# Fitting a minibinder to a bacterial 3'-5' exonuclease

A lone tryptophan sits on a loop in the binding site of our target, a bacterial 3'-5' exonuclease. The rest of the site mixes hydrophobic side chains with charged and polar ones, and facing it is a 63-residue minibinder with three helices. All structures and outcomes here come from computation, and none from experiment.

Target sequence: MRKGRIICIDIETTGLDRIEDEILQVAIINGRGRTLYNSYIRPNTKRTWQQAEAINKINWQAVKDAPTIRHEKRKIERILKRAGLIVGYNLKAFDLPFMAAKGINTAVKAQICDVMLEFAPVAGEWDRERGGYKWKSLRFCADWYGYTNYKPHDALEDVRATLHCYYAMRKGGRR

Starting binder: GYIPELSDEEYKEIYSQVRKLYGGKLNLTPEEEFEAVSYDYLKMRLPKYKNMTFEEFRKKQNQ

Folding the sequences together gives this model.
């Protein structure tokens, strides 16, 4: 896959519930690390989200003057449509379904790589309760592959760390 | 991507229940598993989910 056709996506939200919660930031880089999109998003209805704010450090003041997801969706869709491969961290279960719930067309031709799912067996910690390898945080994965000095829970930093891990796993896999 | 931060004890509690929430179904997809983890995490942390059943949660997620 040519690096210019790879994209890496992360979103920040008010919470985990793709129906009740809202997008606060979208960040997209290409496989060469060039930023294709990075914007805060003004939520339609929510004004506070204390649990998520403790993690992502985004509050109402950060997003109150940002464009809405409705205003931005076409830009995001154009990027998704041109991609040959979409990379993310837990994006199969979280980012893509969340974006779809907010009206973004995610039904695209690109292949999908979820680095969290691919890294779990590499980390190798079996969990008998789930009958599989434990999921590891992006911070754990980034530390494992030597991505230092990143600021977790900044969407742009998270896509950079995710892309680093993606390439590092591919080098370990071959030649 | 977003992964709930879980203590070791929360991790054990949630994953011991994941199979129960899907009626003993084996070989959950990553999406099914995350849905169950998300439900248990939200129920543990936010009052609005305290009385919500998993089936109610799942129906809303698939609208």
């Amino acid at each position: 896959m040519r690096k210019g056709r790879i994209i890496c996506i992360d979103i920040e939200t008010t919470g985990l519930d793709r129906i009740e919660d809202e997008i606060l930031q979208v960040a997209i880089i290409n496989g060469r690390g060039r930023t294709l999109y990075n914007s805060y998003i003004r939520p339609n209805t929510k004004r506070t989200w204390q649990q998520a704010e403790a993690i992502n450090k985004i509050n109402w003041q950060a997003v109150k003057d940002a464009p809405t997801i409705r205003h931005e969706k076409r830009k995001i869709e154009r990027i998704l449509k041109r991609a040959g491969l979409i990379v993310g961290y837990n994006l199969k279960a979280f980012d893509l379904p969340f974006m779809a719930a907010k009206g973004i067309n995610t039904a695209v031709k690109a292949q999908i790589c979820d680095v969290m799912l691919e890294f779990a067996p590499v980390a190798g910690e079996w969990d008998r309760e789930r009958g599989g390898y434990k999921w590891k945080s992006l911070r754990f994965c980034a530390d494992w592959y030597g991505y230092t000095n990143y600021k977790p829970h900044d969407a742009l930093e998270d896509v950079r760390a995710t892309l680093h891990c993606y390439y590092a796993m591919r080098k370990g896999g071959r030649r | 991507g977003y992964i709930p931060e879980l203590s070791d004890e929360e991790y054990k509690e949630i994953y011991s229940q994941v199979r129960k929430l899907y009626g003993g179904k084996l070989n959950l997809t990553p999406e099914e598993e995350f849905e169950a983890v998300s439900y248990d995490y939200l129920k543990m942390r936010l009052p609005k989910y305290k009385n919500m059943t998993f089936e109610e949660f799942r129906k809303k997620q698939n609208q």

Each trial mutates the baseline, meaning the best design so far, and is compared with it.

## Trial 1: p.Gln61Met

Problem: Binder Gln61, in helix 3, hydrogen-bonds to target Asp17 and rests against target Arg18, with which it also forms a backbone hydrogen bond. What happens with methionine here?

Solution: Predicted binding is much weaker, and the binder cannot be placed reliably. Methionine is similar in length but lacks the amide, so losing the bond to Asp17 is a plausible cause.

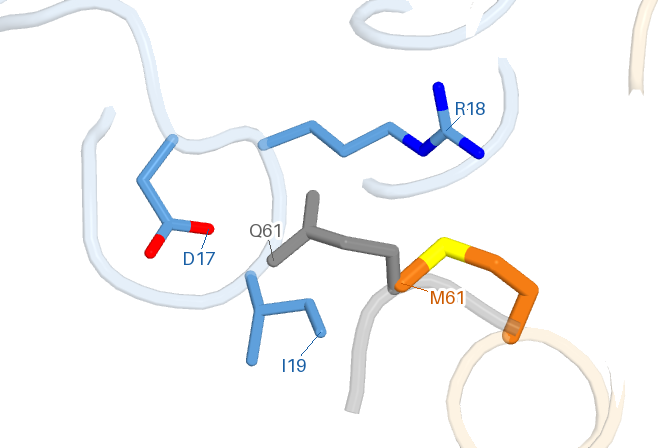
Binder p.Gln61Met near target Asp17, Arg18 and Ile19, with the old side chain gray, the new one orange and target residues blue. The close-ups each come from a single predicted structure, whose polar contacts are dashed; some don't hold up in repeat predictions, and the text doesn't count them.

## Trial 2: p.Tyr11Phe and p.Gln61Ile

Problem: Binder Tyr11, in helix 1, hydrogen-bonds to target Asp127 and lies against it and Lys134. What if it becomes phenylalanine while binder Gln61, the partner of target Asp17 and Arg18, becomes isoleucine?

Solution: The pair is expected to reduce affinity sharply, and no dependable pose emerges. Each mutation removes a hydrogen-bond donor facing an aspartate, but their effects cannot be separated.

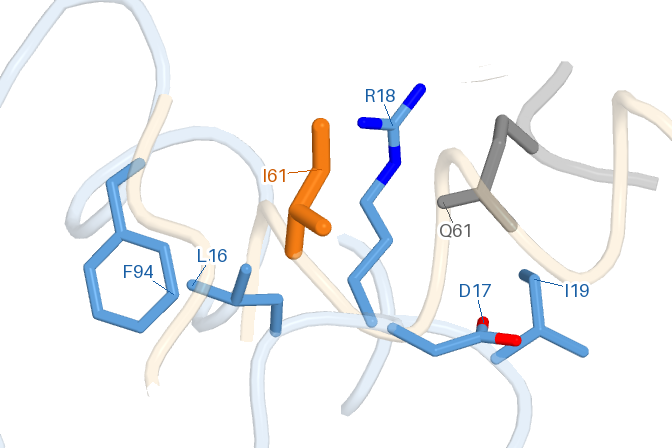
Binder p.Gln61Ile, laid onto the earlier pose, with target Leu16, Asp17, Arg18, Ile19 and Phe94.

## Trial 3: p.Lys60Leu

Problem: In helix 3, binder Lys60 forms a salt bridge with target Glu20. How does leucine compare?

Solution: Predicted binding falls steeply, leaving the complex uncertain. Leucine offers a carboxylate neither charge nor a hydrogen bond, which suggests that the salt bridge helps secure this helix.

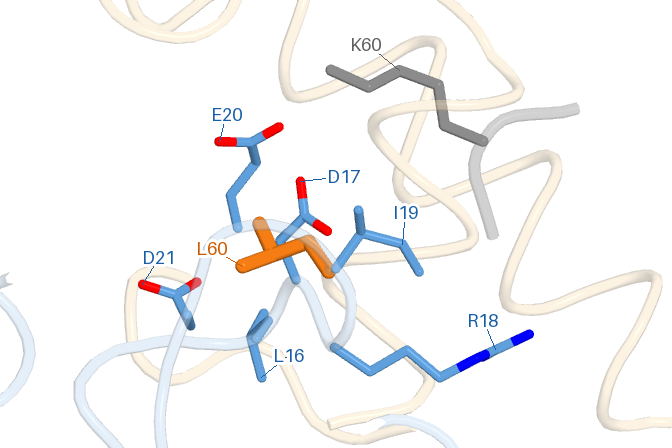
Binder p.Lys60Leu, overlaid on the earlier pose, with target Leu16 through Asp21.

## Trial 4: p.Glu5Ala

Problem: Binder Glu5, in the N-terminal loop, only grazes target His153. What follows from trimming it to alanine?

Solution: A large loss of affinity is expected, with no trustworthy placement of the binder. So faint a contact does not explain so large an effect.

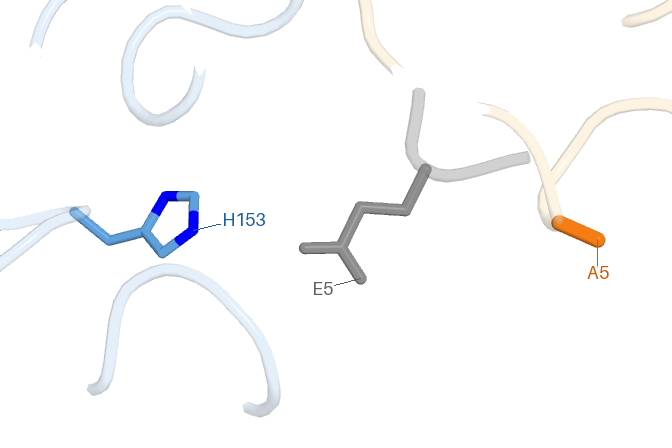
Binder p.Glu5Ala, laid onto the earlier pose, with target His153.

## Trial 5: p.Ile3Glu

Problem: Binder Ile3, in the same loop, nestles against target Tyr89, Asn90 and Met116. How does glutamate fare there?

Solution: The variant is predicted to bind far more weakly, and its pose is unresolved. A carboxylate is costly to pull out of water, and this largely nonpolar patch probably offers little in return.

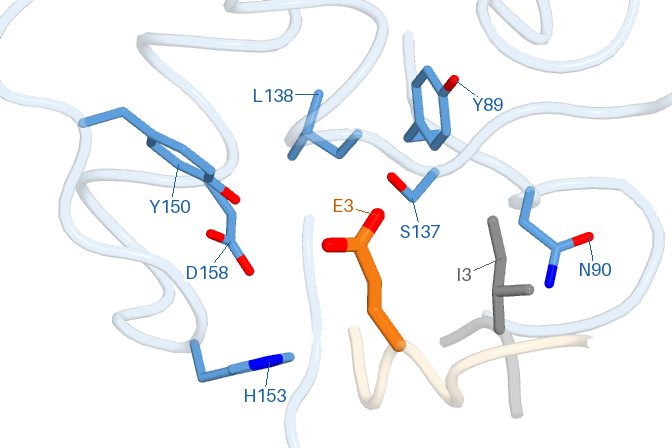
Binder p.Ile3Glu among target residues including Tyr89, Asn90, His153 and Asp158.

## Trial 6: p.Tyr15Phe

Problem: Binder Tyr15, in helix 1, leans on target Arg130. What is the effect of keeping the ring and removing its hydroxyl?

Solution: Predicted binding is much weaker, without a reliable arrangement of the chains. The hydroxyl may suit these charged surroundings, but it shows no hydrogen bond to the target, so the contacts leave the cause open.

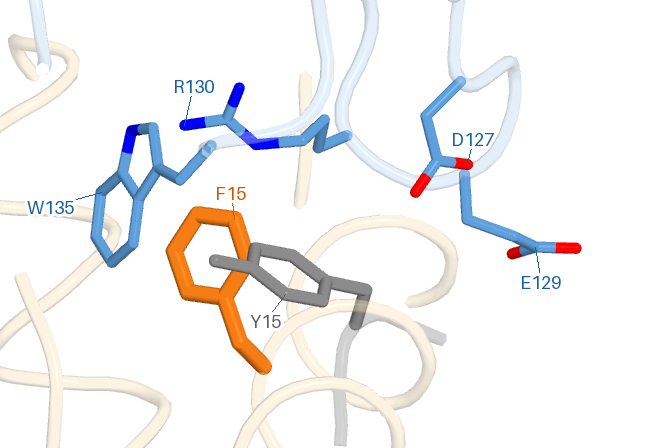
Binder p.Tyr15Phe, overlaid on the earlier pose, with target Asp127, Glu129, Arg130 and Trp135.

## Trial 7: p.Glu5Gln

Problem: Return to binder Glu5 and its light brush with target His153. What does glutamine, similar in shape but neutral, do?

Solution: It is expected to reduce affinity greatly, and the pose is again uncertain. Alanine and glutamine both remove a negative charge, so that charge may matter, although no salt bridge to the target accounts for it.

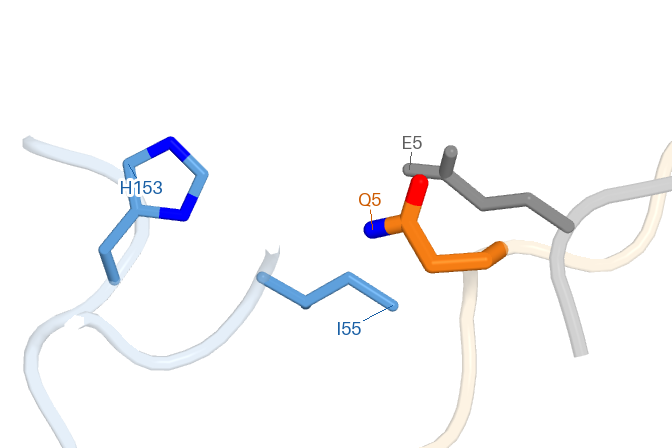
Binder p.Glu5Gln with target Ile55 and His153.

## Trial 8: p.Leu26Lys

Problem: Binder Leu26 lies in the loop between helices 1 and 2, without lasting target contact. What does lysine change?

Solution: Predicted binding is stronger, and p.Leu26Lys enters the baseline. Lys26 makes no persistent contact either, so the interface gives no direct explanation. Lysine may simply suit a water-facing loop better than leucine does.

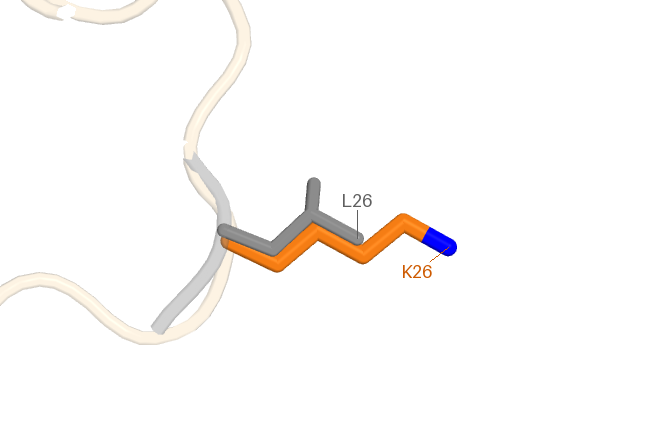
Binder p.Leu26Lys, with no target residue close enough to draw.

## Trial 9: p.Gln61Met

Problem: With Lys26 in place, binder Gln61 retains its hydrogen bond to target Asp17 and its backbone hydrogen bond with Arg18. How does methionine fare in this setting?

Solution: Once more, predicted binding is far weaker and no convincing pose appears. Every variant with a nonpolar residue here has lost heavily, consistent with a need for the amide.

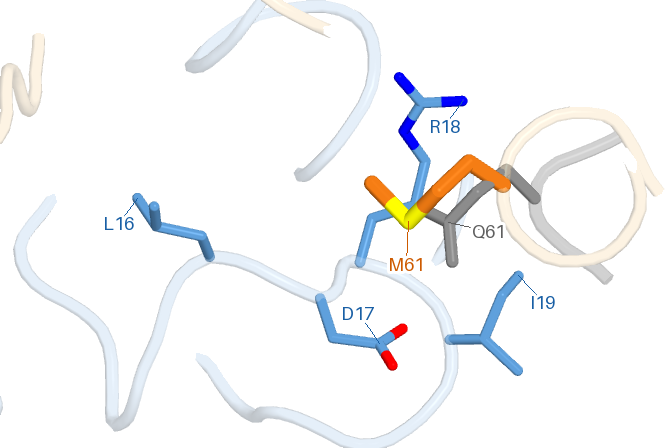
Binder p.Gln61Met with target Leu16, Asp17, Arg18 and Ile19.

## Trial 10: p.Ser7Thr

Problem: Binder Ser7, in the loop leading into helix 1, has no regular partner on the target. What comes of changing it to threonine?

Solution: Expected affinity is essentially unchanged, and the baseline keeps serine. Thr7 also stays clear of the target, and its small, hydroxyl-bearing side chain probably fills the same local role.

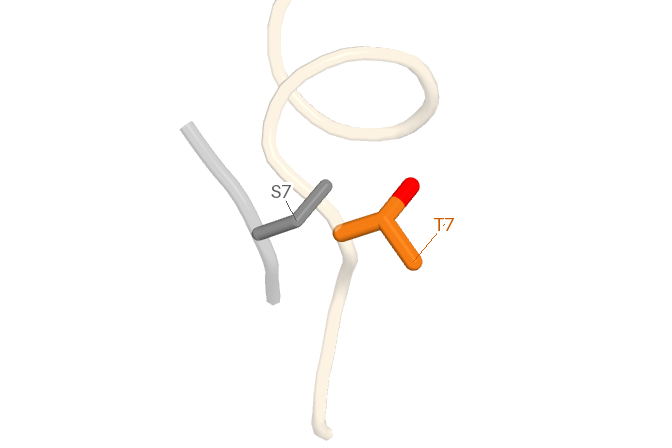
Binder p.Ser7Thr, with no target residue near enough to show.

## Trial 11: p.Tyr15Gln

Problem: Consider binder Tyr15 against target Arg130 again. What if the replacement is glutamine, which is polar but has no ring?

Solution: This mutation is expected to reduce affinity severely, and the binder's position becomes unclear. Since neither phenylalanine nor glutamine substitutes, the position may need ring and hydroxyl together.

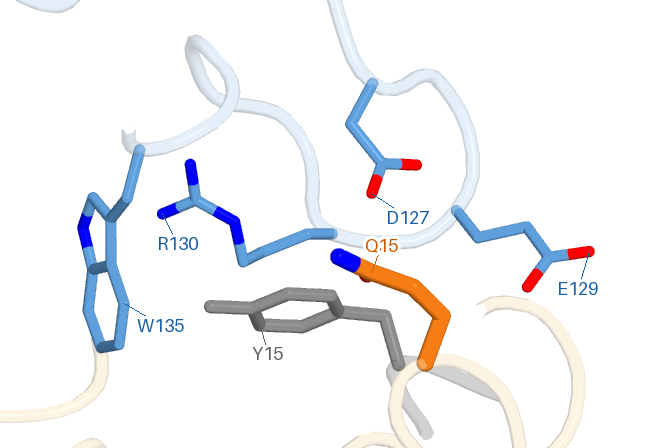
Binder p.Tyr15Gln, laid onto the earlier pose, with target Asp127, Glu129, Arg130 and Trp135.

## Trial 12: p.Lys48Gln

Problem: Binder Lys48, in the loop after helix 2, touches target Glu20 and forms a salt bridge with it. What happens when glutamine removes the charge?

Solution: Predicted binding stays about level, so the baseline retains lysine. Gln48 loses steady contact, while binder Lys60 now packs against Glu20. That other lysine may compensate, making the bridge from position 48 dispensable.

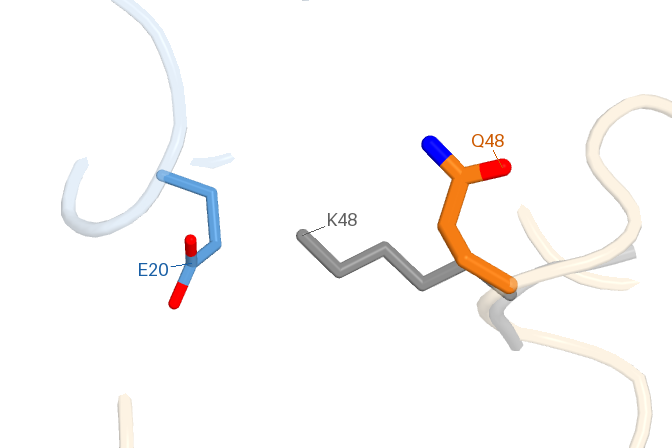
Binder p.Lys48Gln with target Glu20.

## Trial 13: p.Ile3Arg

Problem: Binder Ile3 still sits against target Tyr89, Asn90 and Met116. How does a long, positive arginine compare?

Solution: Much weaker binding is predicted, with no well-defined pose. Charges of both signs fare badly here, which points to a preference for compact hydrophobic packing.

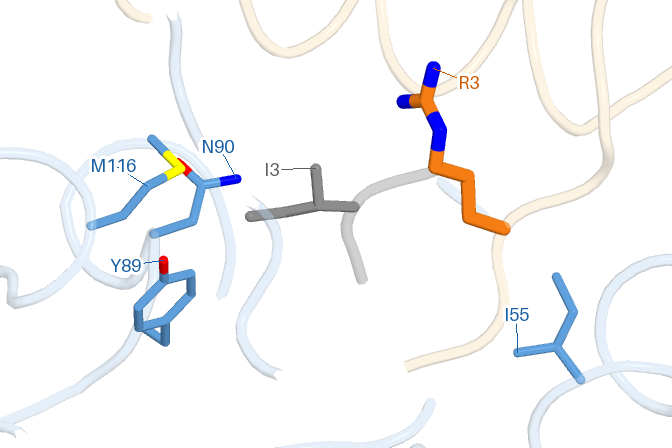
Binder p.Ile3Arg, overlaid on the earlier pose, with target Ile55, Tyr89, Asn90 and Met116.

## Trial 14: p.Glu35Leu

Problem: Binder Glu35, in helix 2, makes no sustained target contact, although its neighbour Phe34 does. What does leucine do at position 35?

Solution: It is expected to enhance affinity, and it joins Lys26 in the baseline. Leu35 has no steady target partner, but binder Tyr11 recovers the hydrogen bond to target Asp127 seen in the starting design, and binder Arg19 gains one to the backbone of target Arg130. Leucine favors helices and may help indirectly by settling the fold.

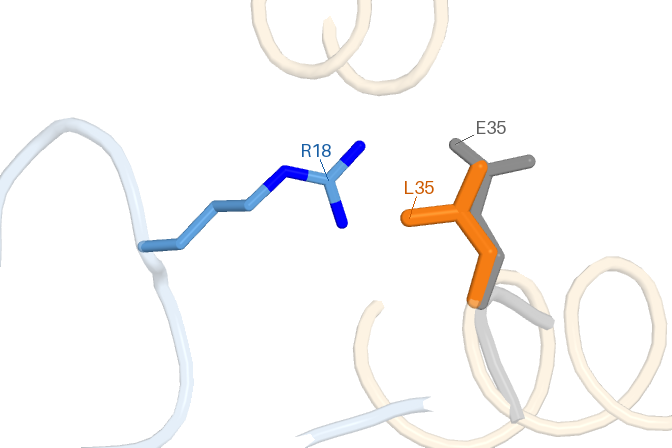
Binder p.Glu35Leu with target Arg18.

## Trial 15: p.Tyr11Glu

Problem: Binder Tyr11 hydrogen-bonds to target Asp127 and packs against both Asp127 and Lys134. What happens with glutamate beside this acid and base?

Solution: Predicted binding is far weaker. The binder adopts a different pose, in which its Glu11 lies near the like charge of target Glu118. Losing the ring and hydrogen-bond donor, while presenting an acid to Asp127, probably disfavors the original arrangement.

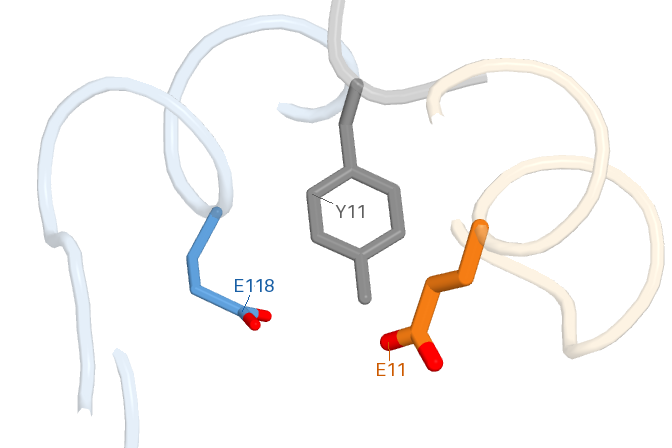
Binder p.Tyr11Glu with target Glu118, the old binder laid onto the new pose.

## Trial 16: p.Asp40Leu and p.Leu46Asn

Problem: Binder Asp40, in helix 2, has no lasting target contact, and binder Leu46, in the following loop, just skims target Gln51. What if they become leucine and asparagine, respectively?

Solution: Stronger binding is predicted, and both mutations are kept. Neither new residue steadily touches the target, and binder Leu42 loses its packing on target Leu16, so the contacts do not explain the gain. Leucine generally suits a helix better than aspartate, and asparagine suits loops, but neither mutation can be credited alone.

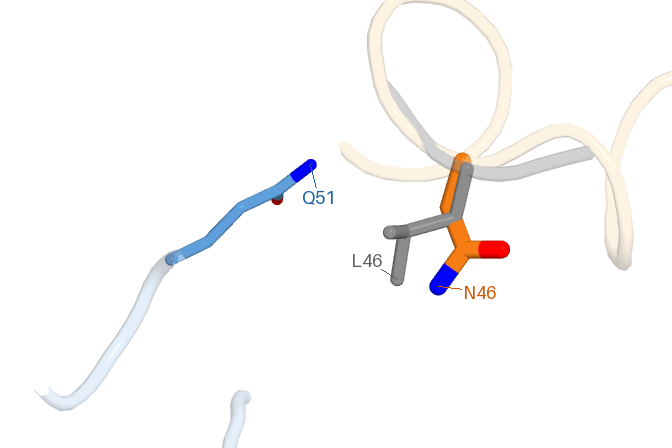
Binder p.Leu46Asn with target Gln51.

## The resulting design

The best design carries p.Leu26Lys, p.Glu35Leu, p.Asp40Leu and p.Leu46Asn. Its predicted binding is much stronger than that of the starting binder, and its interface is modelled with confidence.

Final binder: GYIPELSDEEYKEIYSQVRKLYGGKKNLTPEEEFLAVSYLYLKMRNPKYKNMTFEEFRKKQNQ

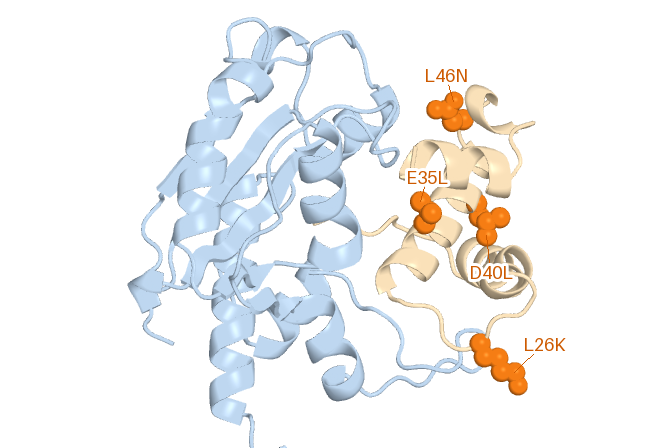
The whole final complex, with the target pale blue, the binder pale orange and side chains that differ from the start as orange spheres.

## What this target wants from a binder

The predictions favor an N-terminal loop held closely against the target. Binder Gly1 makes backbone hydrogen bonds to target Asp10 and Asp95, binder Tyr2 meets target Leu16, Ile55 and Phe94, and the binder's hydrophobic Ile3 covers target Tyr89, Asn90 and Met116. In helix 2, binder Phe34 lies against target Leu16, Phe94 and Trp135, among others, while binder Glu33 pairs with target Arg130. Of these binder positions only Ile3 is tested, so the case for the rest comes from modelled contacts alone.

Along helix 1, the predictions favor tyrosines at binder positions 11 and 15, facing target Asp127 and Arg130. In helix 3, they favor a positive Lys60 for target Glu20 and the amide of Gln61 for target Asp17, whereas the charge on binder Lys48 appears optional.

They argue against a charge at binder position 3, a neutral residue at 5, an acid at 11, loss of either ring or hydroxyl at 15, and nonpolar replacements at 60 or 61. The predicted gains all come from positions with little or no target contact, so the favored approach is to preserve the interface and look for residues that better suit the helices and loops supporting it.